Q: The target is the S4 RNA-binding domain of Prochlorococcus marinus tyrosine--tRNA ligase: AKAFYLFSKMEMCSSSSEARRQILGGGVRIDGKKIMDPNLEFHTPDDLIGKILQVGKKKFLRVST

The starting antibody Fv, with its heavy (HC) and light (LC) chains each numbered sequentially, is: VH: EVQLVQSGAEVKKPGSSVKVSCKASGYSFADYYLSWVRQAPGQGLEWMGVIFPYRDYINYAQKFQGRVTITADESTSTAYMELSSLRSEDTAVYYCARRDTEDNTAYDYWGQGTLVTVSS VL: NFMLTQPHSVSESPGKTVTISCTRSSGSIKSFAVQWYQQRPGSAPTTVIYENNNRASGVPDRFSGSIDSSSNSASLTISGLKTEDEADYYCQSDGGSNTNDVFGGGTKLTVL

Backbone model:
Amino acid sequence: AKAFYLFSKMEMCSSSSEARRQILGGGVRIDGKKIMDPNLEFHTPDDLIGKILQVGKKKFLRVST
Amino acid sequence: EVQLVQSGAEVKKPGSSVKVSCKASGYSFADYYLSWVRQAPGQGLEWMGVIFPYRDYINYAQKFQGRVTITADESTSTAYMELSSLRSEDTAVYYCARRDTEDNTAYDYWGQGTLVTVSS
Amino acid sequence: NFMLTQPHSVSESPGKTVTISCTRSSGSIKSFAVQWYQQRPGSAPTTVIYENNNRASGVPDRFSGSIDSSSNSASLTISGLKTEDEADYYCQSDGGSNTNDVFGGGTKLTVL
Repeated sequence: AKAFYLFSKMEMCSSSSEARRQILGGGVRIDGKKIMDPNLEFHTPDDLIGKILQVGKKKFLRVST
Repeated sequence: EVQLVQSGAEVKKPGSSVKVSCKASGYSFADYYLSWVRQAPGQGLEWMGVIFPYRDYINYAQKFQGRVTITADESTSTAYMELSSLRSEDTAVYYCARRDTEDNTAYDYWGQGTLVTVSS
Repeated sequence: NFMLTQPHSVSESPGKTVTISCTRSSGSIKSFAVQWYQQRPGSAPTTVIYENNNRASGVPDRFSGSIDSSSNSASLTISGLKTEDEADYYCQSDGGSNTNDVFGGGTKLTVL
């Protein structure tokens, strides 16, 4: 699954369009590492377990099972 | 003003362990990623691992898995890196470095470095 | 896992332009931000470029960064080279399945 979809699906962003804009605008991090490509691929569900998702300065989510 | 102040230089024998401290001030310690990076004499920078205290998140470079332990004490705003089973090739300057979670993705502040010398 | 490969050394005369390359071995250079650090002897690294092409505070505009997807690389370009630019330069990026931070091997810049 692509990063923009996952951030929308996990409600870190209100929509896929917002997720794409946030990633392209530099507002999205995984484990503190900024994602620059909204189409970055993940092999769900295991790729993100234990990672910390971040949107903007203050919205964080640690992915669990 | 953000500062990272590390413990002093150490001389160690092979097979022993070293624990380096990194005391943070001037920012909300728990809210930032803090990594340990080492540099052997004449060599490049080598990332060892990271801690993000807010979420109890710790991750280690594969090369050091099993030998490195990174911890933090939020009450003293101090991070620790312990490296065990020391060898001569572990001789290096060890840095702690803070990664920005607000404005950019760089390591924006570095400790002064701690020289660890492993000699037989 | 991936590597970032830099030339071991580069040299150029004052006033000229130098470019330091940083090539990513696997995964796309465009997927994660690239940072550049300057390190002088005896000192900790300091940030020069963050997020591919942004200068850190206080860094002269003769320093610039770029990425090139076709060669899967990043570049640090220093124009109007000054003797004070003599230092070691490291690129850094992230990503891959292991999520490790990766530093390039470093480039020693000699000015004349």

A: All structures and binding outcomes here are computed rather than measured.

Q: If the starting design acquires HC F52Y + HC D56T + LC S31K, which way does binding move?

A: Downward, by prediction. Beforehand, HC Phe52 rests against target Ile52 and Phe60, while HC Asp56 and LC Ser31 make backbone hydrogen bonds to target Arg62 and Met36, respectively. The variant cannot be placed reliably on the target, so contacts cannot show which mutation hurts.

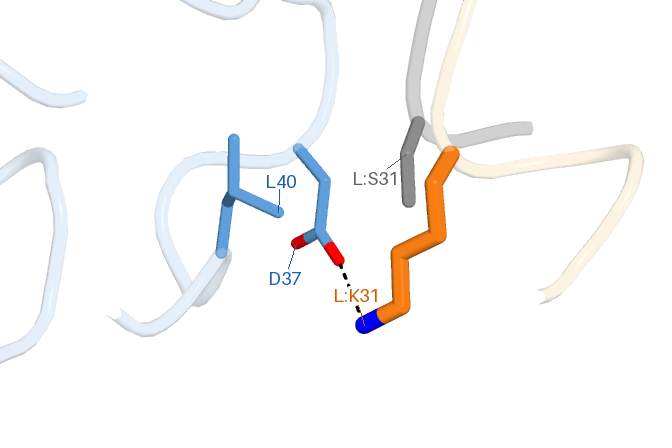
LC S31K is shown near target Asp37 and Leu40, with the old side chain gray, the new one orange and target residues blue. Dashes in these pictures mark polar contacts in a single prediction; the text counts only contacts that most of the models share.

Q: Does HC E102Y weaken or strengthen the grip?

A: It strengthens the predicted grip, and this becomes the working design. Glutamate lies against target Lys57; tyrosine keeps that contact and also reaches target Phe60, suggesting that an aromatic ring suits this spot. Nearby, HC Thr101 and Asp103 gain backbone hydrogen bonds to target Arg29 and Lys34, respectively.

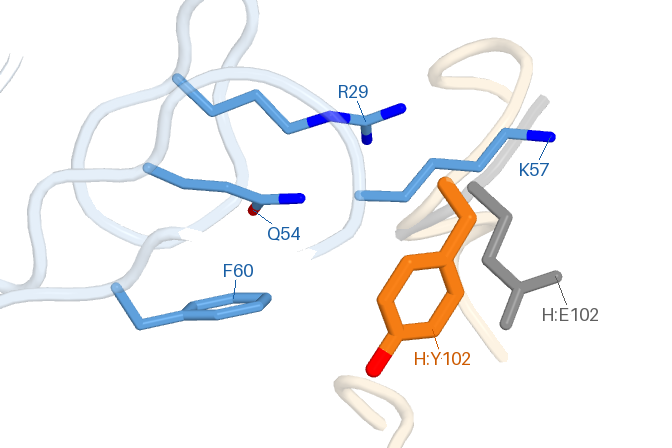
HC E102Y is shown with target Lys57 and Phe60.

Q: Does HC R55N make this a better binder?

A: No, a far worse one in the prediction. HC Arg55 leans on target Ile52 and Phe60, and its backbone bonds to target Arg62. No dependable complex emerges with asparagine, which is plausibly too short and polar to cover that hydrophobic patch.

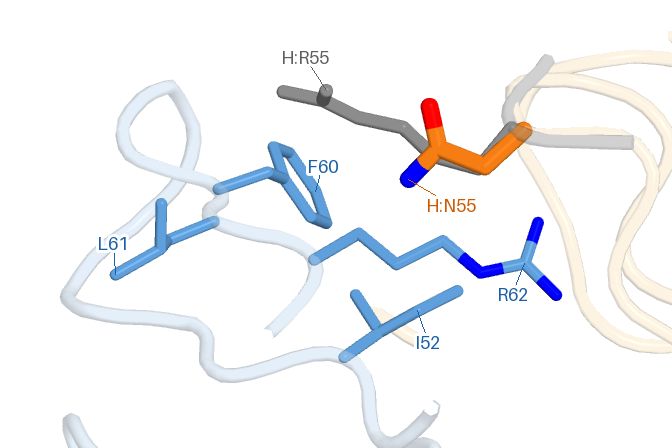
HC R55N is shown with target Ile52, Phe60 and Arg62.

Q: With HC R55L + HC Y102E + LC A33P as the only differences, does binding stay the same?

A: No, it is expected to decrease. Leucine preserves the arginine's contacts, and LC Pro33 touches target Lys34 as well as Met36. However, HC Glu102 gives up target Phe60, HC Thr101 loses its bond to target Arg29, and LC Phe32 leaves target Lys33. Undoing the tyrosine is the likely cost, given its earlier benefit alone.

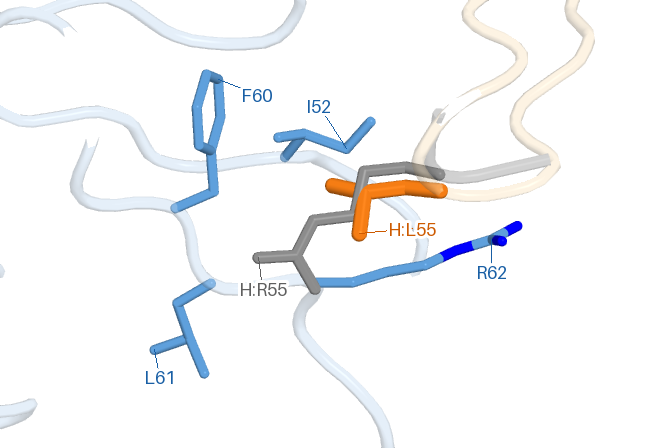
HC R55L is shown with target Ile52, Phe60 and Arg62.

Q: Assume HC R55S + HC Y57W + LC D101F. Is binding predicted to drop?

A: Yes, steeply, with no trustworthy bound structure. In the working design, HC Arg55 covers the hydrophobic patch, HC Tyr57 hydrogen-bonds to target Asp31, and LC Asp101 forms a salt bridge with target Lys33. The mutations remove a long side chain, a hydroxyl and an acid, and any of those losses could matter.

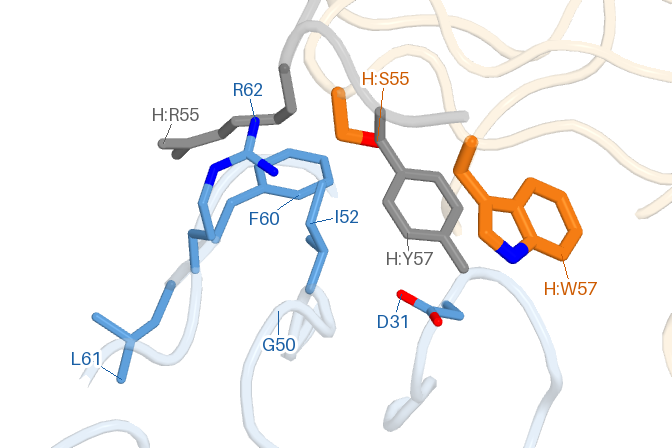
HC R55S + HC Y57W is shown with target Asp31, Ile52 and Phe60.

Q: Where does binding go with HC Y33N + HC R55N + HC D103E?

A: Far downward, the prediction says. HC Tyr33 normally sits against target Asp31 and Gly32, bonding to the glycine's backbone, and HC Asp103 pairs with target Lys57. The new contacts are uncertain. Since HC R55N is very damaging alone, this says little about the other mutations.

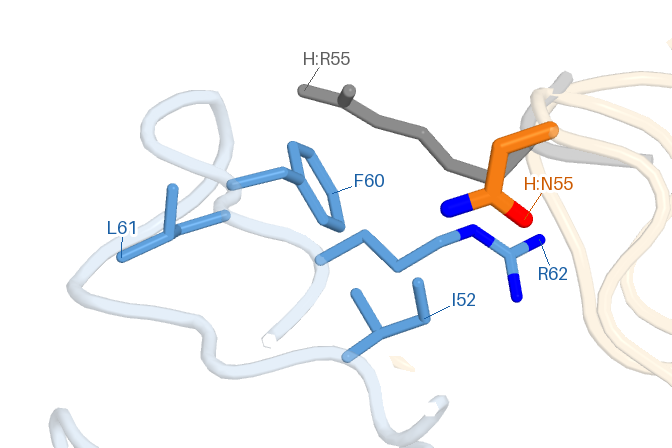
HC R55N is shown beside target Ile52, Phe60, Leu61 and Arg62.

Q: Is the grip weaker or stronger with HC T105Q + LC T99S + LC N100Q?

A: Stronger, as modelled, and all three are carried forward. HC Gln105 keeps the contact with target Lys34. LC Ser99 trades a backbone bond to target Lys33 for hydrogen bonds to target Asp31 and Lys51, while LC Gln100 loses its own backbone bond and only grazes that Lys33.

Target Lys33 also gains a salt bridge with LC Asp94, although the positive HC Arg99 now lies close by. The new polar pairings may outweigh that repulsion, but no single mutation can take the credit.

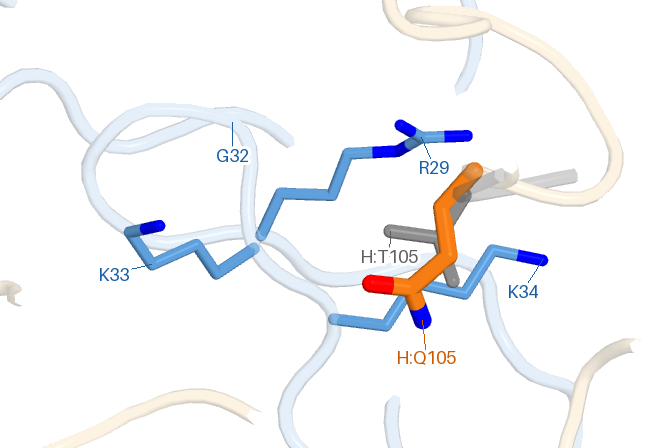
HC T105Q is shown with target Lys33 and Lys34.

Q: Does HC R55L + HC R99M + LC G96I improve the binder?

A: Yes, predicted binding is far better, and all three join the working design. HC Leu55 keeps the arginine's contacts with target Ile52, Phe60 and Arg62. HC Met99 replaces a like charge beside target Lys33 with a neutral side chain that nestles against it. LC Ile96 reaches target Leu40 and Phe42, where glycine has no lasting contact.

LC Phe32 does lose target Lys33. Relieved repulsion and added hydrophobic burial probably explain the gain, in unknown shares.

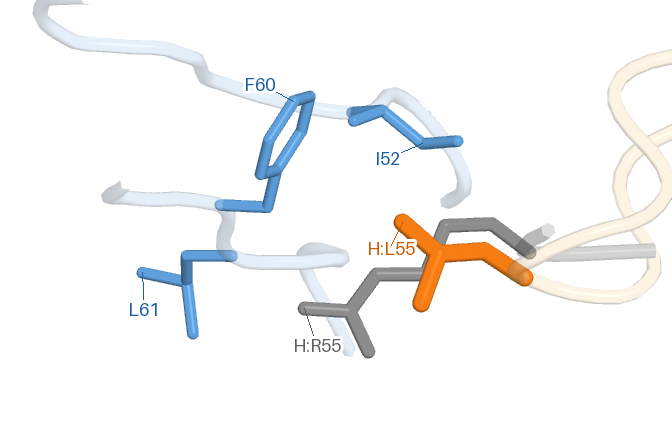
HC R55L is shown with target Ile52, Phe60 and Leu61.

Q: Does binding hold level with HC Y57G + LC N52L + LC D94N?

A: No, computed binding decreases. HC Gly57 loses the tyrosine's hydrogen bond to target Asp31 and scarcely reaches target Ile52 and Arg62. LC Leu52 gives up a faint contact with target Met36. LC Asn94 still touches target Lys33, but the salt bridge is gone, as is that from LC Asp101. Both lost packing and lost charge pairing may contribute.

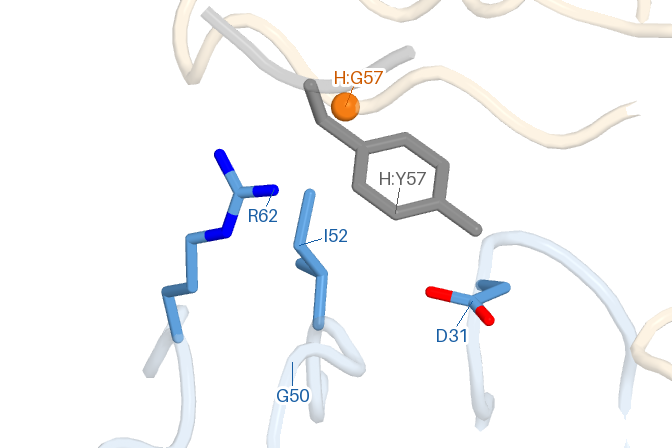
HC Y57G is shown with target Asp31, Ile52 and Arg62.

Q: Suppose HC Y33A + HC D56W + LC I96L goes in. Is a drop predicted?

A: Yes, a large one. At stake are the contacts of HC Tyr33 with target Asp31 and Gly32, HC Asp56 with target Arg62, and LC Ile96 with target Leu40 and Phe42. The variant's placement is too uncertain to explain the result.

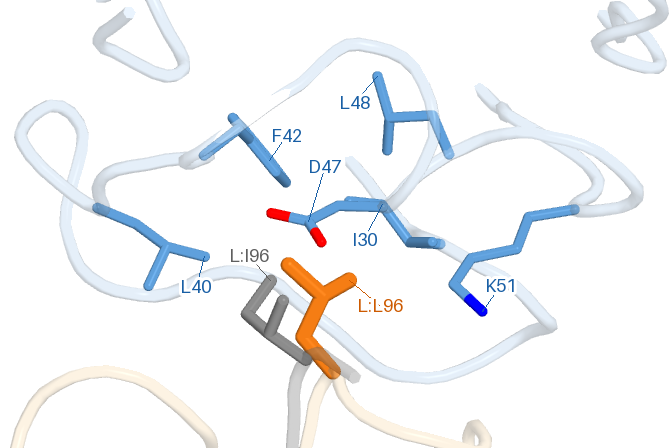
LC I96L is shown with target Leu40 and Phe42.

Q: Which direction does binding take with HC T101H?

A: Sharply downward, by prediction. Histidine keeps the threonine's backbone bond to target Gln54 and adds contacts with target Arg29 and Gly32. Yet HC Tyr102 loses target Phe60, and HC Asp103 and Gln105 lose their interactions with target Lys34. The inference is that threonine's particular shape holds the loop where its neighbours can engage.

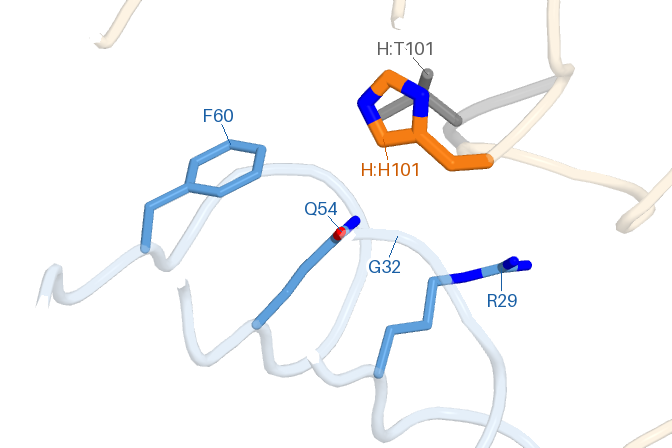
HC T101H is shown with target Arg29, Gly32 and Gln54.

Q: Does HC Y33H + HC F52G + LC S97D loosen or tighten the grip?

A: It greatly loosens the modelled grip. HC His33 only brushes target Asp31 and Gly32, and both HC Gly52 and Leu55 come away from target Ile52 and Phe60. LC Ser97 lightly touches target Lys51, whereas aspartate puts a like charge near target Asp47. A new salt bridge from HC Asp56 to target Arg62 apparently cannot compensate.

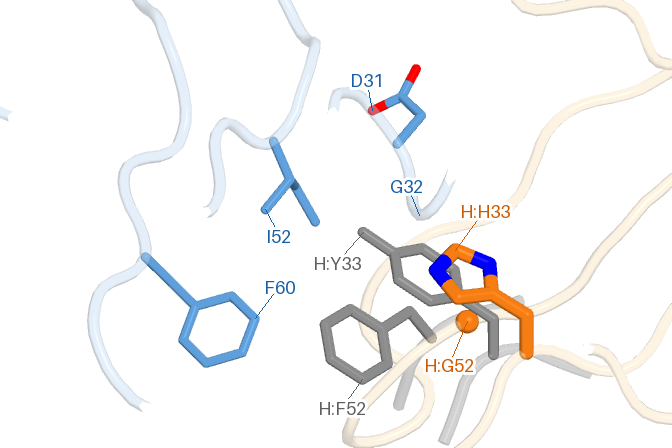
HC Y33H + HC F52G is shown with target Asp31, Gly32, Ile52 and Phe60.

Q: Is the binder better with HC Y102S + HC Y107Q + LC S99Y?

A: No, it is predicted to be much worse. HC Ser102 no longer reaches target Lys57 and Phe60, HC Gln107 lacks the tyrosine's hydrogen bond to target Lys33, and LC Tyr99 loses target Asp31. HC Asp100 gains a salt bridge with target Arg29, but HC Phe52, Asp56 and Tyr57 all shed contacts, suggesting a broadly shifted interface.

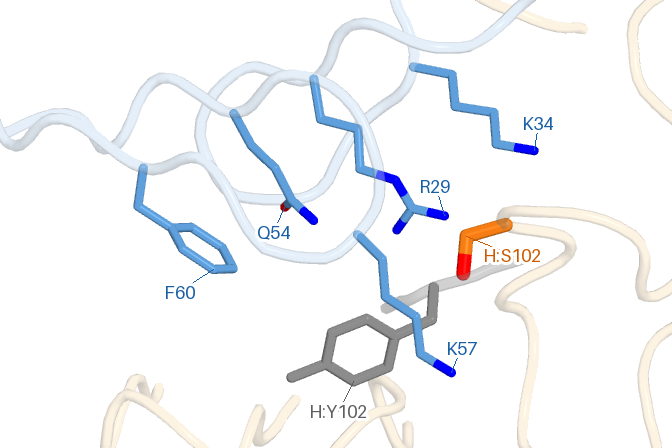
HC Y102S is shown with target Arg29, Lys34, Lys57 and Phe60.

Q: If only HC T101S + LC E51S + LC Q92M is added, is binding unchanged?

A: No, it is expected to fall a long way. HC Ser101 bonds through its backbone to target Arg29 as well as Gln54, but HC Tyr102 again loses target Phe60, consistent with threonine shaping the loop. LC Ser51 reduces a salt bridge with target Lys34 to a hydrogen bond. LC Met92 loses a marginal contact with target Lys33, which HC Met99 also leaves. These effects cannot be separated.

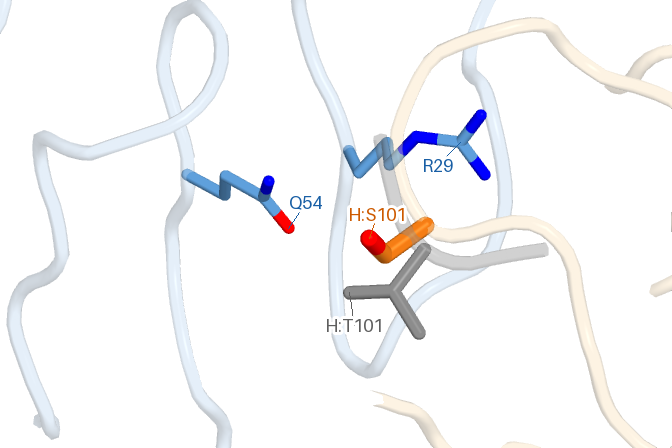
HC T101S is shown with target Arg29 and Gln54.

Q: Assume HC Y102K is introduced. Is binding predicted to drop?

A: Yes, it is. Where tyrosine lies against target Lys57 and Phe60, lysine only skims target Arg29 and Lys57, and HC Phe52 loses target Ile52. A flexible cation is probably a poor substitute for a ring among these positive residues.

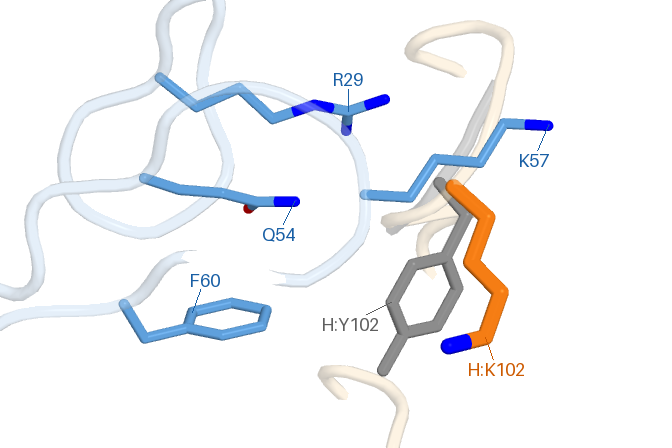
HC Y102K is shown with target Arg29, Lys57 and Phe60.

Q: Which design is best overall?

A: The one carrying HC R55L + HC R99M + HC E102Y + HC T105Q + LC G96I + LC T99S + LC N100Q. It is predicted to bind far better than the start, with a confidently modelled interface: VH: EVQLVQSGAEVKKPGSSVKVSCKASGYSFADYYLSWVRQAPGQGLEWMGVIFPYLDYINYAQKFQGRVTITADESTSTAYMELSSLRSEDTAVYYCARMDTYDNQAYDYWGQGTLVTVSS VL: NFMLTQPHSVSESPGKTVTISCTRSSGSIKSFAVQWYQQRPGSAPTTVIYENNNRASGVPDRFSGSIDSSSNSASLTISGLKTEDEADYYCQSDGISNSQDVFGGGTKLTVL

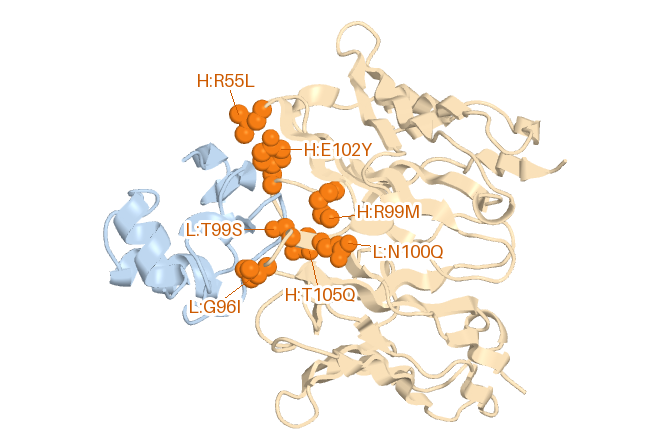
The whole final complex shows the target in pale blue and the binder in pale orange, with side chains that differ from the start as orange spheres.

Q: What does this target want from a binder?

A: The predictions favor nonpolar cover for target Ile52 and Phe60, shared among HC Phe52, Tyr54, Leu55, Tyr57 and Tyr102, with the clearest evidence for the ring at HC 102. LC Ile96 covers another hydrophobic patch at target Leu40 and Phe42.

Around target Asp31 and Gly32, they favor the hydroxyl-bearing HC Tyr33, HC Tyr57 and LC Ser99. Target Lys33 suits the acidic LC Asp94 and Asp101 with a neutral HC Met99 alongside, and target Lys34 suits LC Glu51, though these preferences rest on combined mutations.

They favor keeping HC Thr101 and avoiding short polar side chains at HC 55, the removal of interface rings, and like charges facing the target.